# Reshaping a minibinder against a cyclophilin TM1367-like domain

The starting design is a 65-residue minibinder whose two helices and connecting loop rest against a cyclophilin TM1367-like domain-containing protein from Bacteroidota.

Target sequence: MMINIRFPRYRVEAELYDTPTGHALYDSLPITRNVIRWGDEIYFEVPVTSILEPGAKAEVQAGDLAYWPNMPAFCIFFGPTPVSRGAQPVAASPVNVVGRLKVLDLQQLKGIHEGENVTLERVS

Starting binder: LNLPDPETMTADELRDQIPFLQKALAAHNAFFERLGIPLQEADQDAQDAYKDGIRRSQARLAELQ

In silico complex, binder last:
Amino acid sequence: MMINIRFPRYRVEAELYDTPTGHALYDSLPITRNVIRWGDEIYFEVPVTSILEPGAKAEVQAGDLAYWPNMPAFCIFFGPTPVSRGAQPVAASPVNVVGRLKVLDLQQLKGIHEGENVTLERVS
Amino acid sequence: LNLPDPETMTADELRDQIPFLQKALAAHNAFFERLGIPLQEADQDAQDAYKDGIRRSQARLAELQ
């Protein structure tokens, strides 16, 4: 399932995986929120109730999209977080990995600041 | 959360690991505090893993010195 992640000055395509949480997210689009930052993670609340699925984990990869049930949040990981030892992104607690960015542009993603607008939308 | 077993680490690795685990525990606590999520509702398993990792790493380093 293809989506756009749209910021004021940057847009990237992403894929949502064929999982229960991925479908619930896709069916809830569009979503518009304001970015929260945690190291090289962007996250924001989503109106999606889901549970942790088999394979939920905290240690993820740059370019991963995830669902964090505690907020609940949609998460975009693109580098280390404050709990990472090295370059690997690590969530504060287990997440469902629900998709991936089609392109990982670190320069663009690192330039997106806390409070900026973000829209998740279906690709037509 | 997959932390390495301190019994498989060298003294130099443990000297680096302990400060990292301490920083990670503090960052984890700060993350939930910022969001207003009570510590009872925070991921206690991760906090317990960091605390246990610190304790076991300190004990192992002492054995190797």

Helix 1 makes most of the contacts. Its Q17, F20, A24 and A27 follow the target loop from P82 to R85, and its H28 meets target A92. Binder F31, F32, L35 and I37 gather on an aromatic patch formed by target W38, Y43 and W68, while binder R34 pairs with target E114. From helix 2, D43 leans on target S93.

All structures here are computed, and every effect on binding comes from calculation rather than experiment. Each variant is built from the incumbent, the best design so far, and compared with it.

## A27Y, F31M and L35I

Against the starting design, the A27Y/F31M/L35I variant ranks far lower for predicted binding. It has no reliable placement on the target. Binder A27 originally fits against target P82, with F31 and L35 on the aromatic patch. Crowding at the first site or poorer coverage of the second could be responsible.

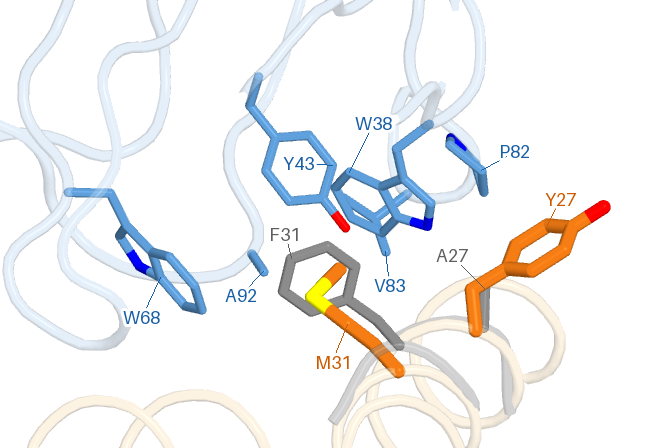
F31M and A27Y are laid onto the earlier pose near target W38, Y43, W68 and P82, with old side chains gray, new ones orange and target residues blue. Dashes in these pictures mark polar contacts in a single prediction; the text counts only contacts that most of the models share.

## D43E and A46V

In modelled binding, the D43E/A46V variant is severely impaired. Binder D43 starts against target S93, and A46 grazes target A92. A longer acid or a branched side chain might disturb the seating of helix 2, but the new complex is too uncertain to tell.

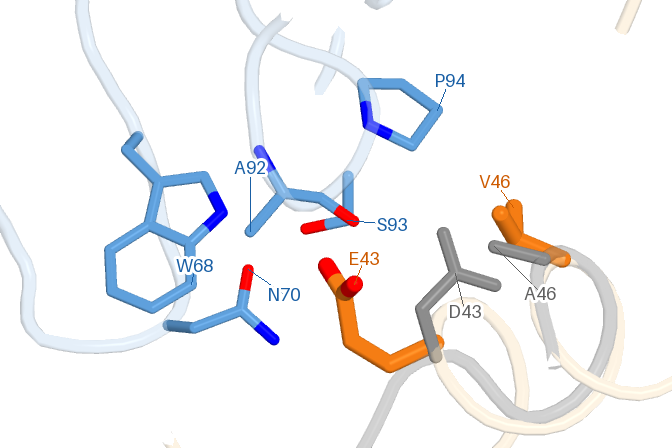
A46V and D43E are laid onto the earlier pose beside target N70, A92, S93 and P94.

## F20L, L35K and A46M

The predicted consequence of F20L, L35K and A46M is weakened binding. The binder shifts to a different pose: L20 brushes target T49, K35 forms a salt bridge with target D18, and M46 lies against target L52, E53 and P54. Removing two hydrophobic supports from helix 1 plausibly makes the original site less attractive.

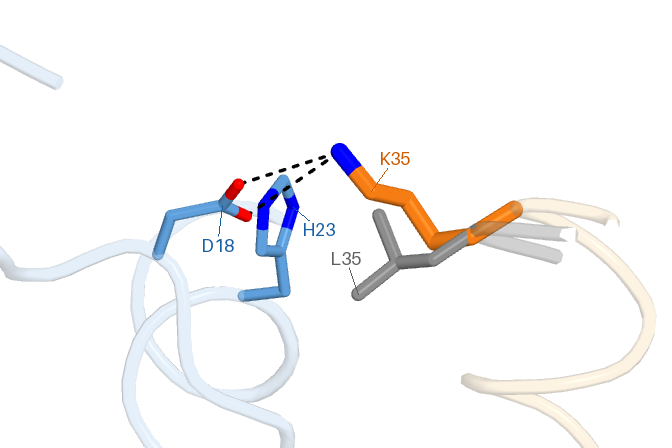
L35K appears near target D18 and H23, with the old binder laid onto the new pose.

## D43I

D43I is worth a look because, alone, it sharply impairs predicted binding. Isoleucine replaces the aspartate beside target S93, and no dependable pose emerges. I infer that this polar spot suits a short hydrogen-bonding side chain better than a branched hydrocarbon.

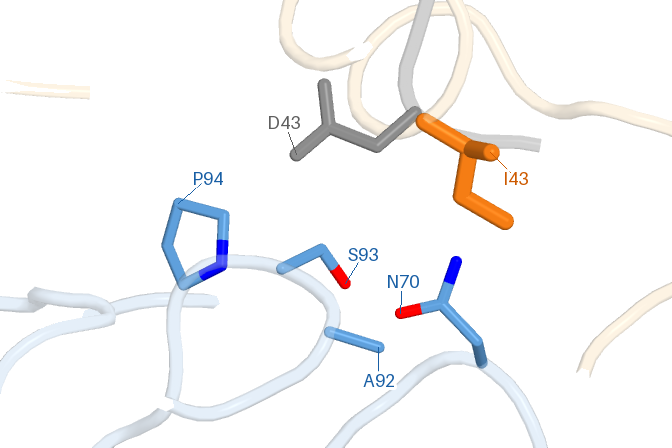
D43I is laid onto the earlier pose near target N70 and S93.

## A46Y

Compared with the incumbent, the A46Y variant ranks higher for predicted binding. Where alanine only skims target A92, tyrosine reaches target A58, S93 and P94. That broader packing apparently outweighs losing binder N2's side-chain hydrogen bond to target E59 and binder D43's packing against target S93. A46Y is carried forward.

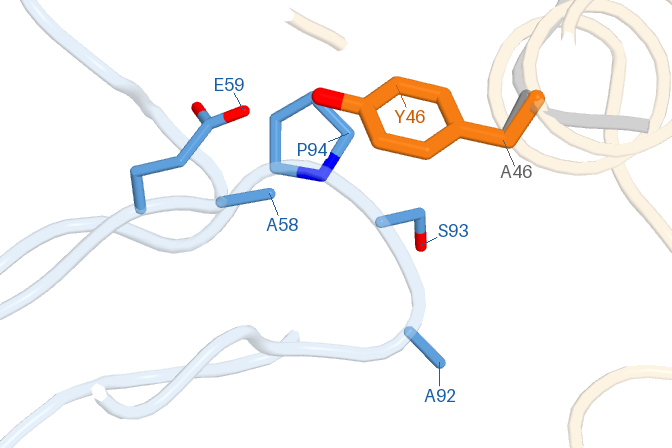
A46Y is shown with target A58, A92, S93 and P94.

## P38E, Y46A and Q47R

Computed binding of the P38E/Y46A/Q47R variant is greatly impaired. The tyrosine ring is removed, the connecting loop loses a rigid proline near target N70, and arginine enters a position with no consistent target contact. Without a trustworthy pose, I cannot separate these effects.

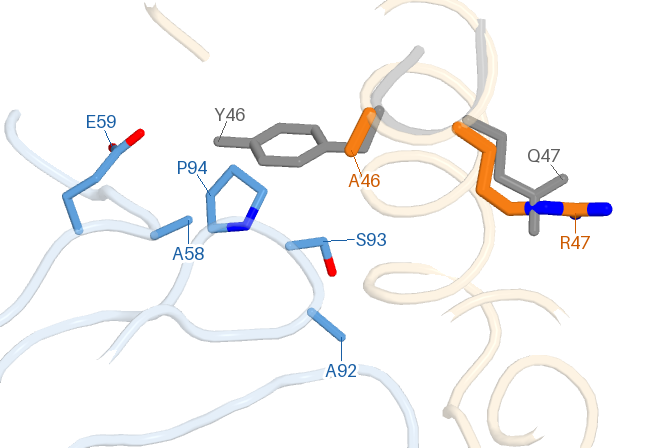
Y46A and Q47R are laid onto the earlier pose near target A58, S93 and P94.

## Q17P, F20W and L35Y

Together, Q17P, F20W and L35Y bring much weaker predicted binding. In the incumbent, Q17 and F20 engage target R85, and L35 rests on target Y43 and W68. The variant finds no convincing placement. Proline may distort helix 1, and the larger rings may fit poorly.

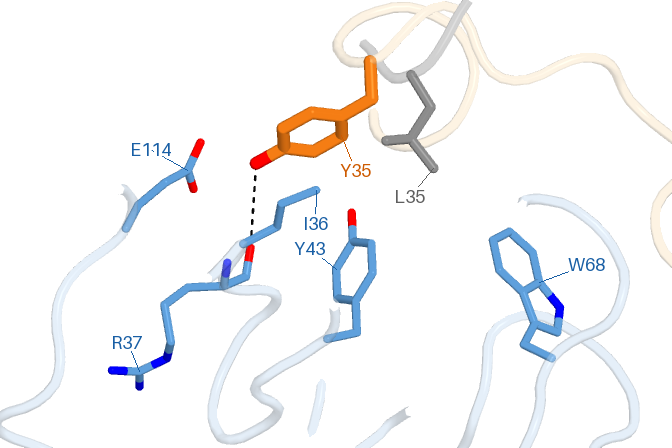
L35Y is shown with target R37, Y43, W68 and E114.

## H28F and A62R

H28F with A62R merits attention because it improves predicted binding. Binder F28 gives up histidine's hydrogen bond to the backbone of target A92 but keeps the packing there, and binder A42 gains contact with target P94. Binder R62 makes no lasting target contact, so a more hydrophobic ring at 28 is the likelier cause, though it is not tested alone. Both replacements are kept.

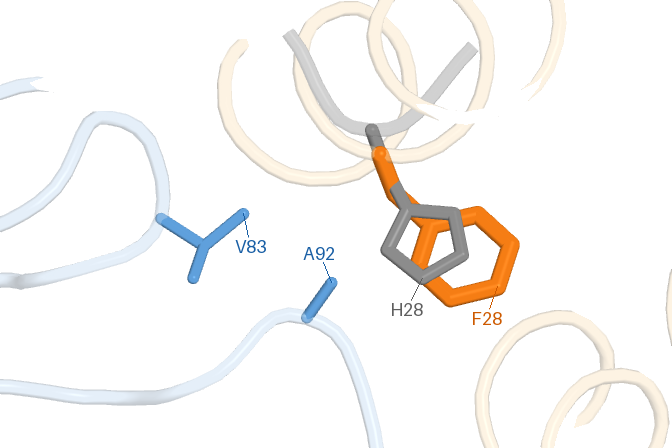
H28F is shown beside target V83 and A92.

## Q17E and P38E

Benchmarked against the incumbent, the Q17E/P38E variant ranks about equally for predicted binding. Binder E17 turns a hydrogen bond with target R85 into a salt bridge, and binder P4 gains contact with the same arginine. Binder position 38 still only brushes target N70. The extra contacts bring no clear benefit, and the incumbent stays.

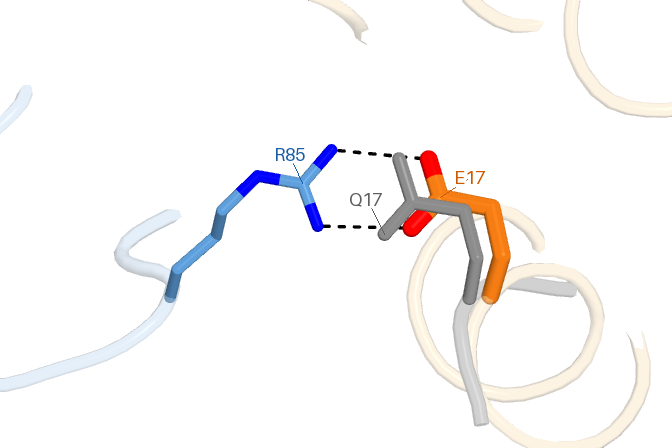
Q17E is shown with target R85.

## L1M, F20S and A42D

Modelled binding of the L1M/F20S/A42D variant is impaired. Binder F20 covers target S84 and R85, whereas serine scarcely reaches R85. Binder M1 stays marginal to target E59, and D42 still meets target P94. Neighbouring helix 1 residues pick up contacts, but binder N2 loses its backbone hydrogen bond to target E59. The missing ring is my main suspect.

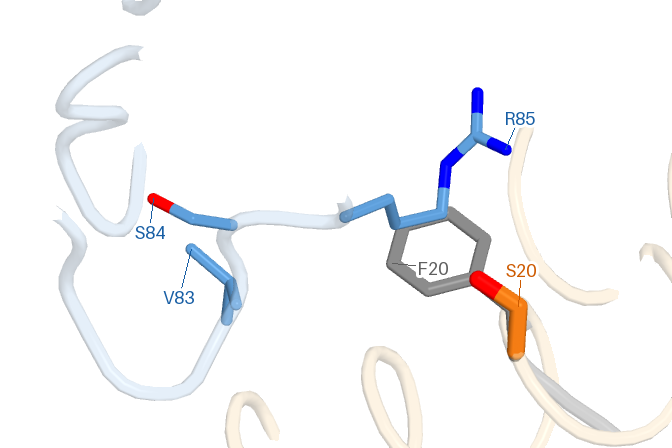
F20S is shown with target V83, S84 and R85.

## Q17W, A24W and L35W

The expected result of Q17W, A24W and L35W is drastically weakened binding. The original side chains meet target R85, V83 and W68, respectively. Tryptophans along this face probably keep helix 1 from settling, although the variant's pose is too uncertain to locate a clash.

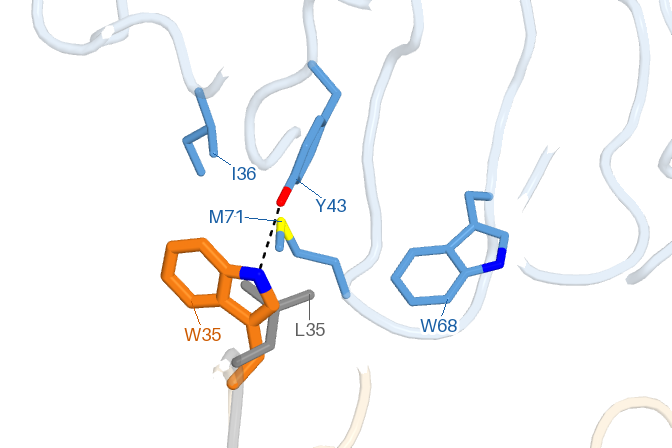
L35W is shown among target I36, Y43, W68 and M71.

## Q17E

Q17E alone is instructive because it hardly moves predicted binding. The hydrogen bond to target R85 again becomes a salt bridge, and binder N2 gains packing against target E59. Perhaps the cost of drawing the charges out of water offsets their attraction. The incumbent stands.

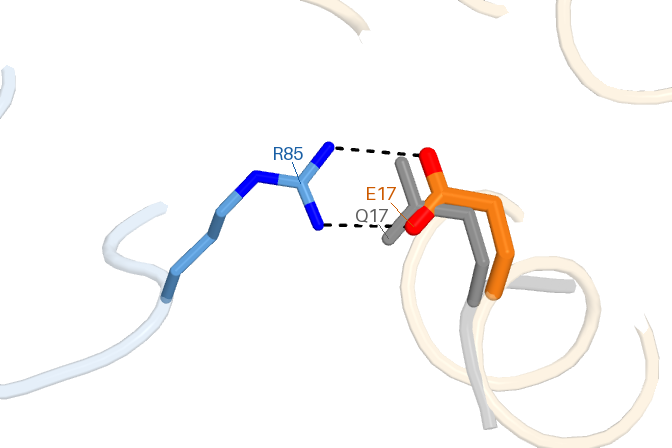
Q17E is shown opposite target R85.

## F32I and Q40E

Set against the incumbent, the F32I/Q40E variant ranks far lower for predicted binding. Binder I32 still contacts target W68, and E40, like the glutamine, only skirts target N70, so the contacts do not explain the drop. Isoleucine may be a poor substitute for a flat ring against tryptophan, but the added charge could also matter.

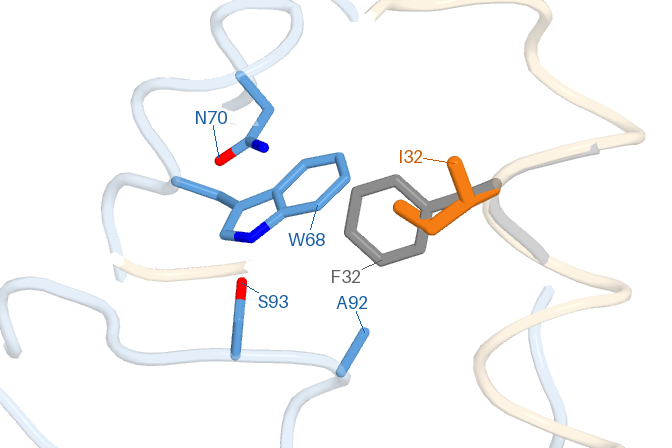
F32I is shown with target W68, N70, A92 and S93.

## A24R, A27E and Q40D

Computed binding of the A24R/A27E/Q40D variant is heavily impaired, with no well-defined pose. The binder's two alanines lie against target V83 and P82, a nonpolar surface likely to resist long, charged side chains. The aspartate introduced near target N70 may contribute too.

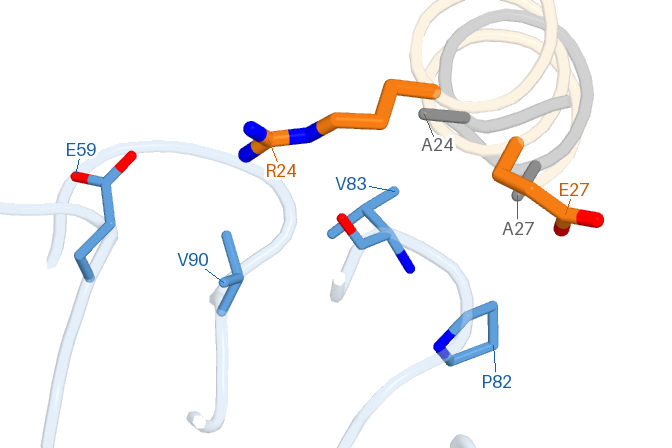
A27E and A24R are shown with target E59, P82, V83 and V90.

## F31Y

The consequence of F31Y is weaker predicted binding. Tyrosine touches the same target residues as phenylalanine: W38, Y43, W68 and A92. Since only a hydroxyl is added, I infer that this largely nonpolar pocket lacks either room or a good partner for it.

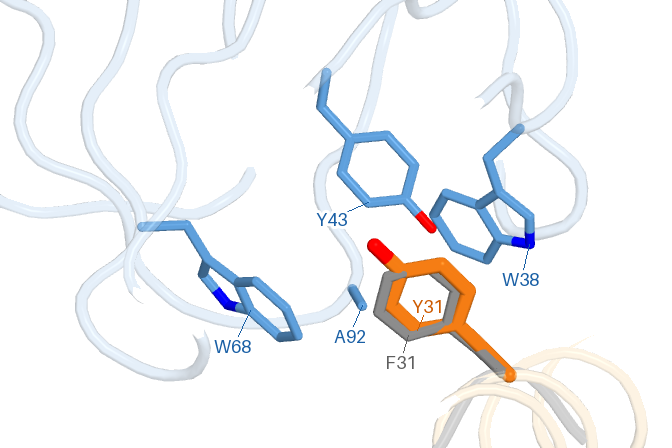
F31Y is shown among target W38, Y43, W68 and A92.

## D16Y and D43Y

D16Y with D43Y is notable for greatly impairing modelled binding. Binder D16 is peripheral to target R85, but in this incumbent D43 hydrogen-bonds to target N70 and S93. The variant cannot be placed reliably. A bulky tyrosine is unlikely to preserve those bonds, which fits the earlier losses with glutamate and isoleucine at 43.

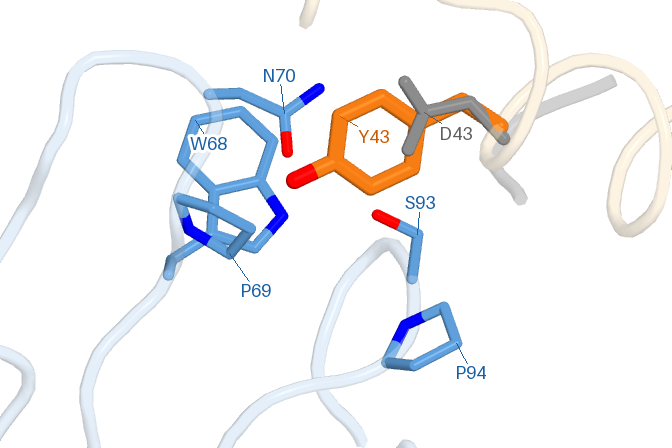
D43Y is laid onto the earlier pose near target W68, N70 and S93.

## Q40L

Relative to the incumbent, the Q40L variant ranks about equally for predicted binding. Leucine packs against target N70, which glutamine only grazes, but a hydrocarbon against a polar amide presumably offers little. It is not retained.

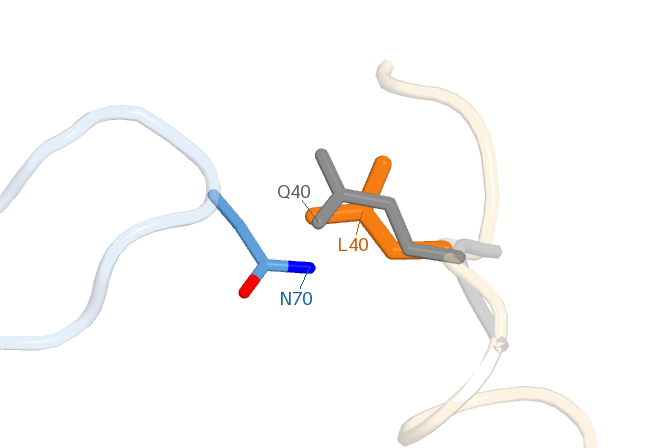
Q40L is shown beside target N70.

## N2E, Q17E and Y46A

Predicted binding of the N2E/Q17E/Y46A variant is improved. Binder E2 keeps the backbone hydrogen bond to target E59 and adds packing despite their like charges, while E17 forms its salt bridge with target R85. Alanine at 46 retains only target S93 from the tyrosine's contacts, and binder A42 leaves target P94. Meanwhile, binder P4 meets target R85, and target N70 gains a backbone hydrogen bond with binder P38 and packing from binder Q40.

Q17E is neutral alone and Y46A appears earlier in a much poorer variant, so the gain may reflect N2E or a joint reseating of the binder. All three replacements are carried forward.

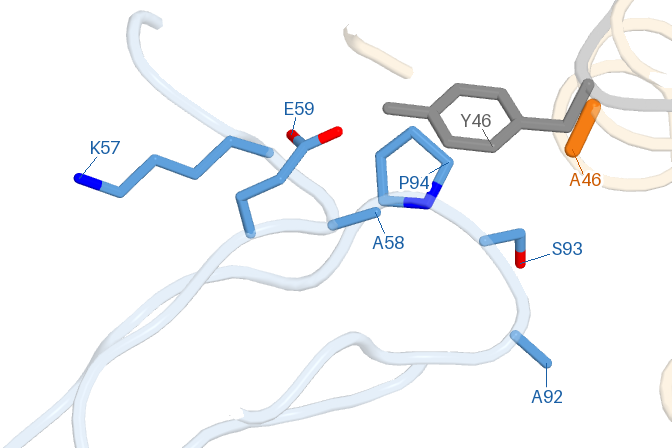
Y46A is shown with target A58, E59, S93 and P94.

## F32W

F32W results in much weaker predicted binding. The larger ring keeps target W68 and reaches target N70, and binder I37 gains target M71. However, binder P38 loses its backbone hydrogen bond to target N70, and binder E2 loses its hydrogen bond and packing with target E59. The added bulk seems to nudge the binder out of register.

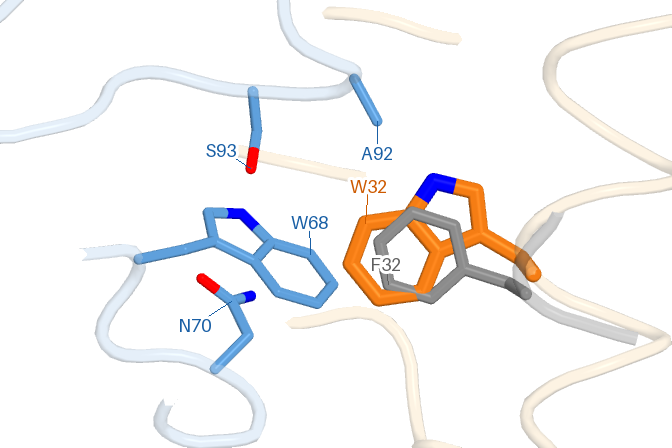
F32W is shown with target W68, N70, A92 and S93.

## What this target wants from a binder

The best design carries N2E, Q17E, H28F and A62R, with position 46 back at alanine. It ranks far above the start for predicted binding, and its interface is modelled with confidence.

Final binder: LELPDPETMTADELRDEIPFLQKALAAFNAFFERLGIPLQEADQDAQDAYKDGIRRSQARLRELQ

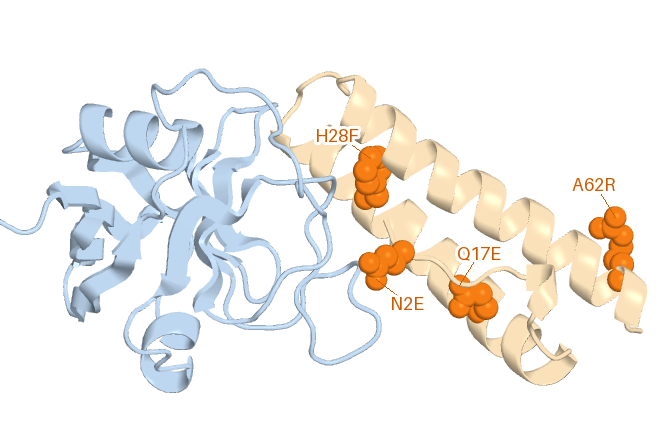
The final complex is shown with the target pale blue, the binder pale orange and side chains that differ from the start as orange spheres.

The predictions favor a closely fitted hydrophobic cluster on target W38, Y43, W68 and A92, made of binder phenylalanines at 28, 31 and 32 with L35 and I37 alongside. Even related rings, tyrosine at 31 or tryptophan at 32, are disfavored. Along the target's P82 to R85 loop, they favor binder F20 and small residues at 24 and 27, although that evidence comes from combined replacements.

Among polar contacts, the clearest predicted preference is for aspartate at binder 43, bridging target N70 and S93. Binder 17 can meet target R85 as either glutamine or glutamate, and binder R34 pairs with target E114 but is never varied. Binder 40 tolerates leucine, while the choice of alanine or tyrosine at 46 appears to depend on context. Overall, the models argue against adding bulk or charge to the hydrophobic face of helix 1, and against assuming that an extra contact means a better fit.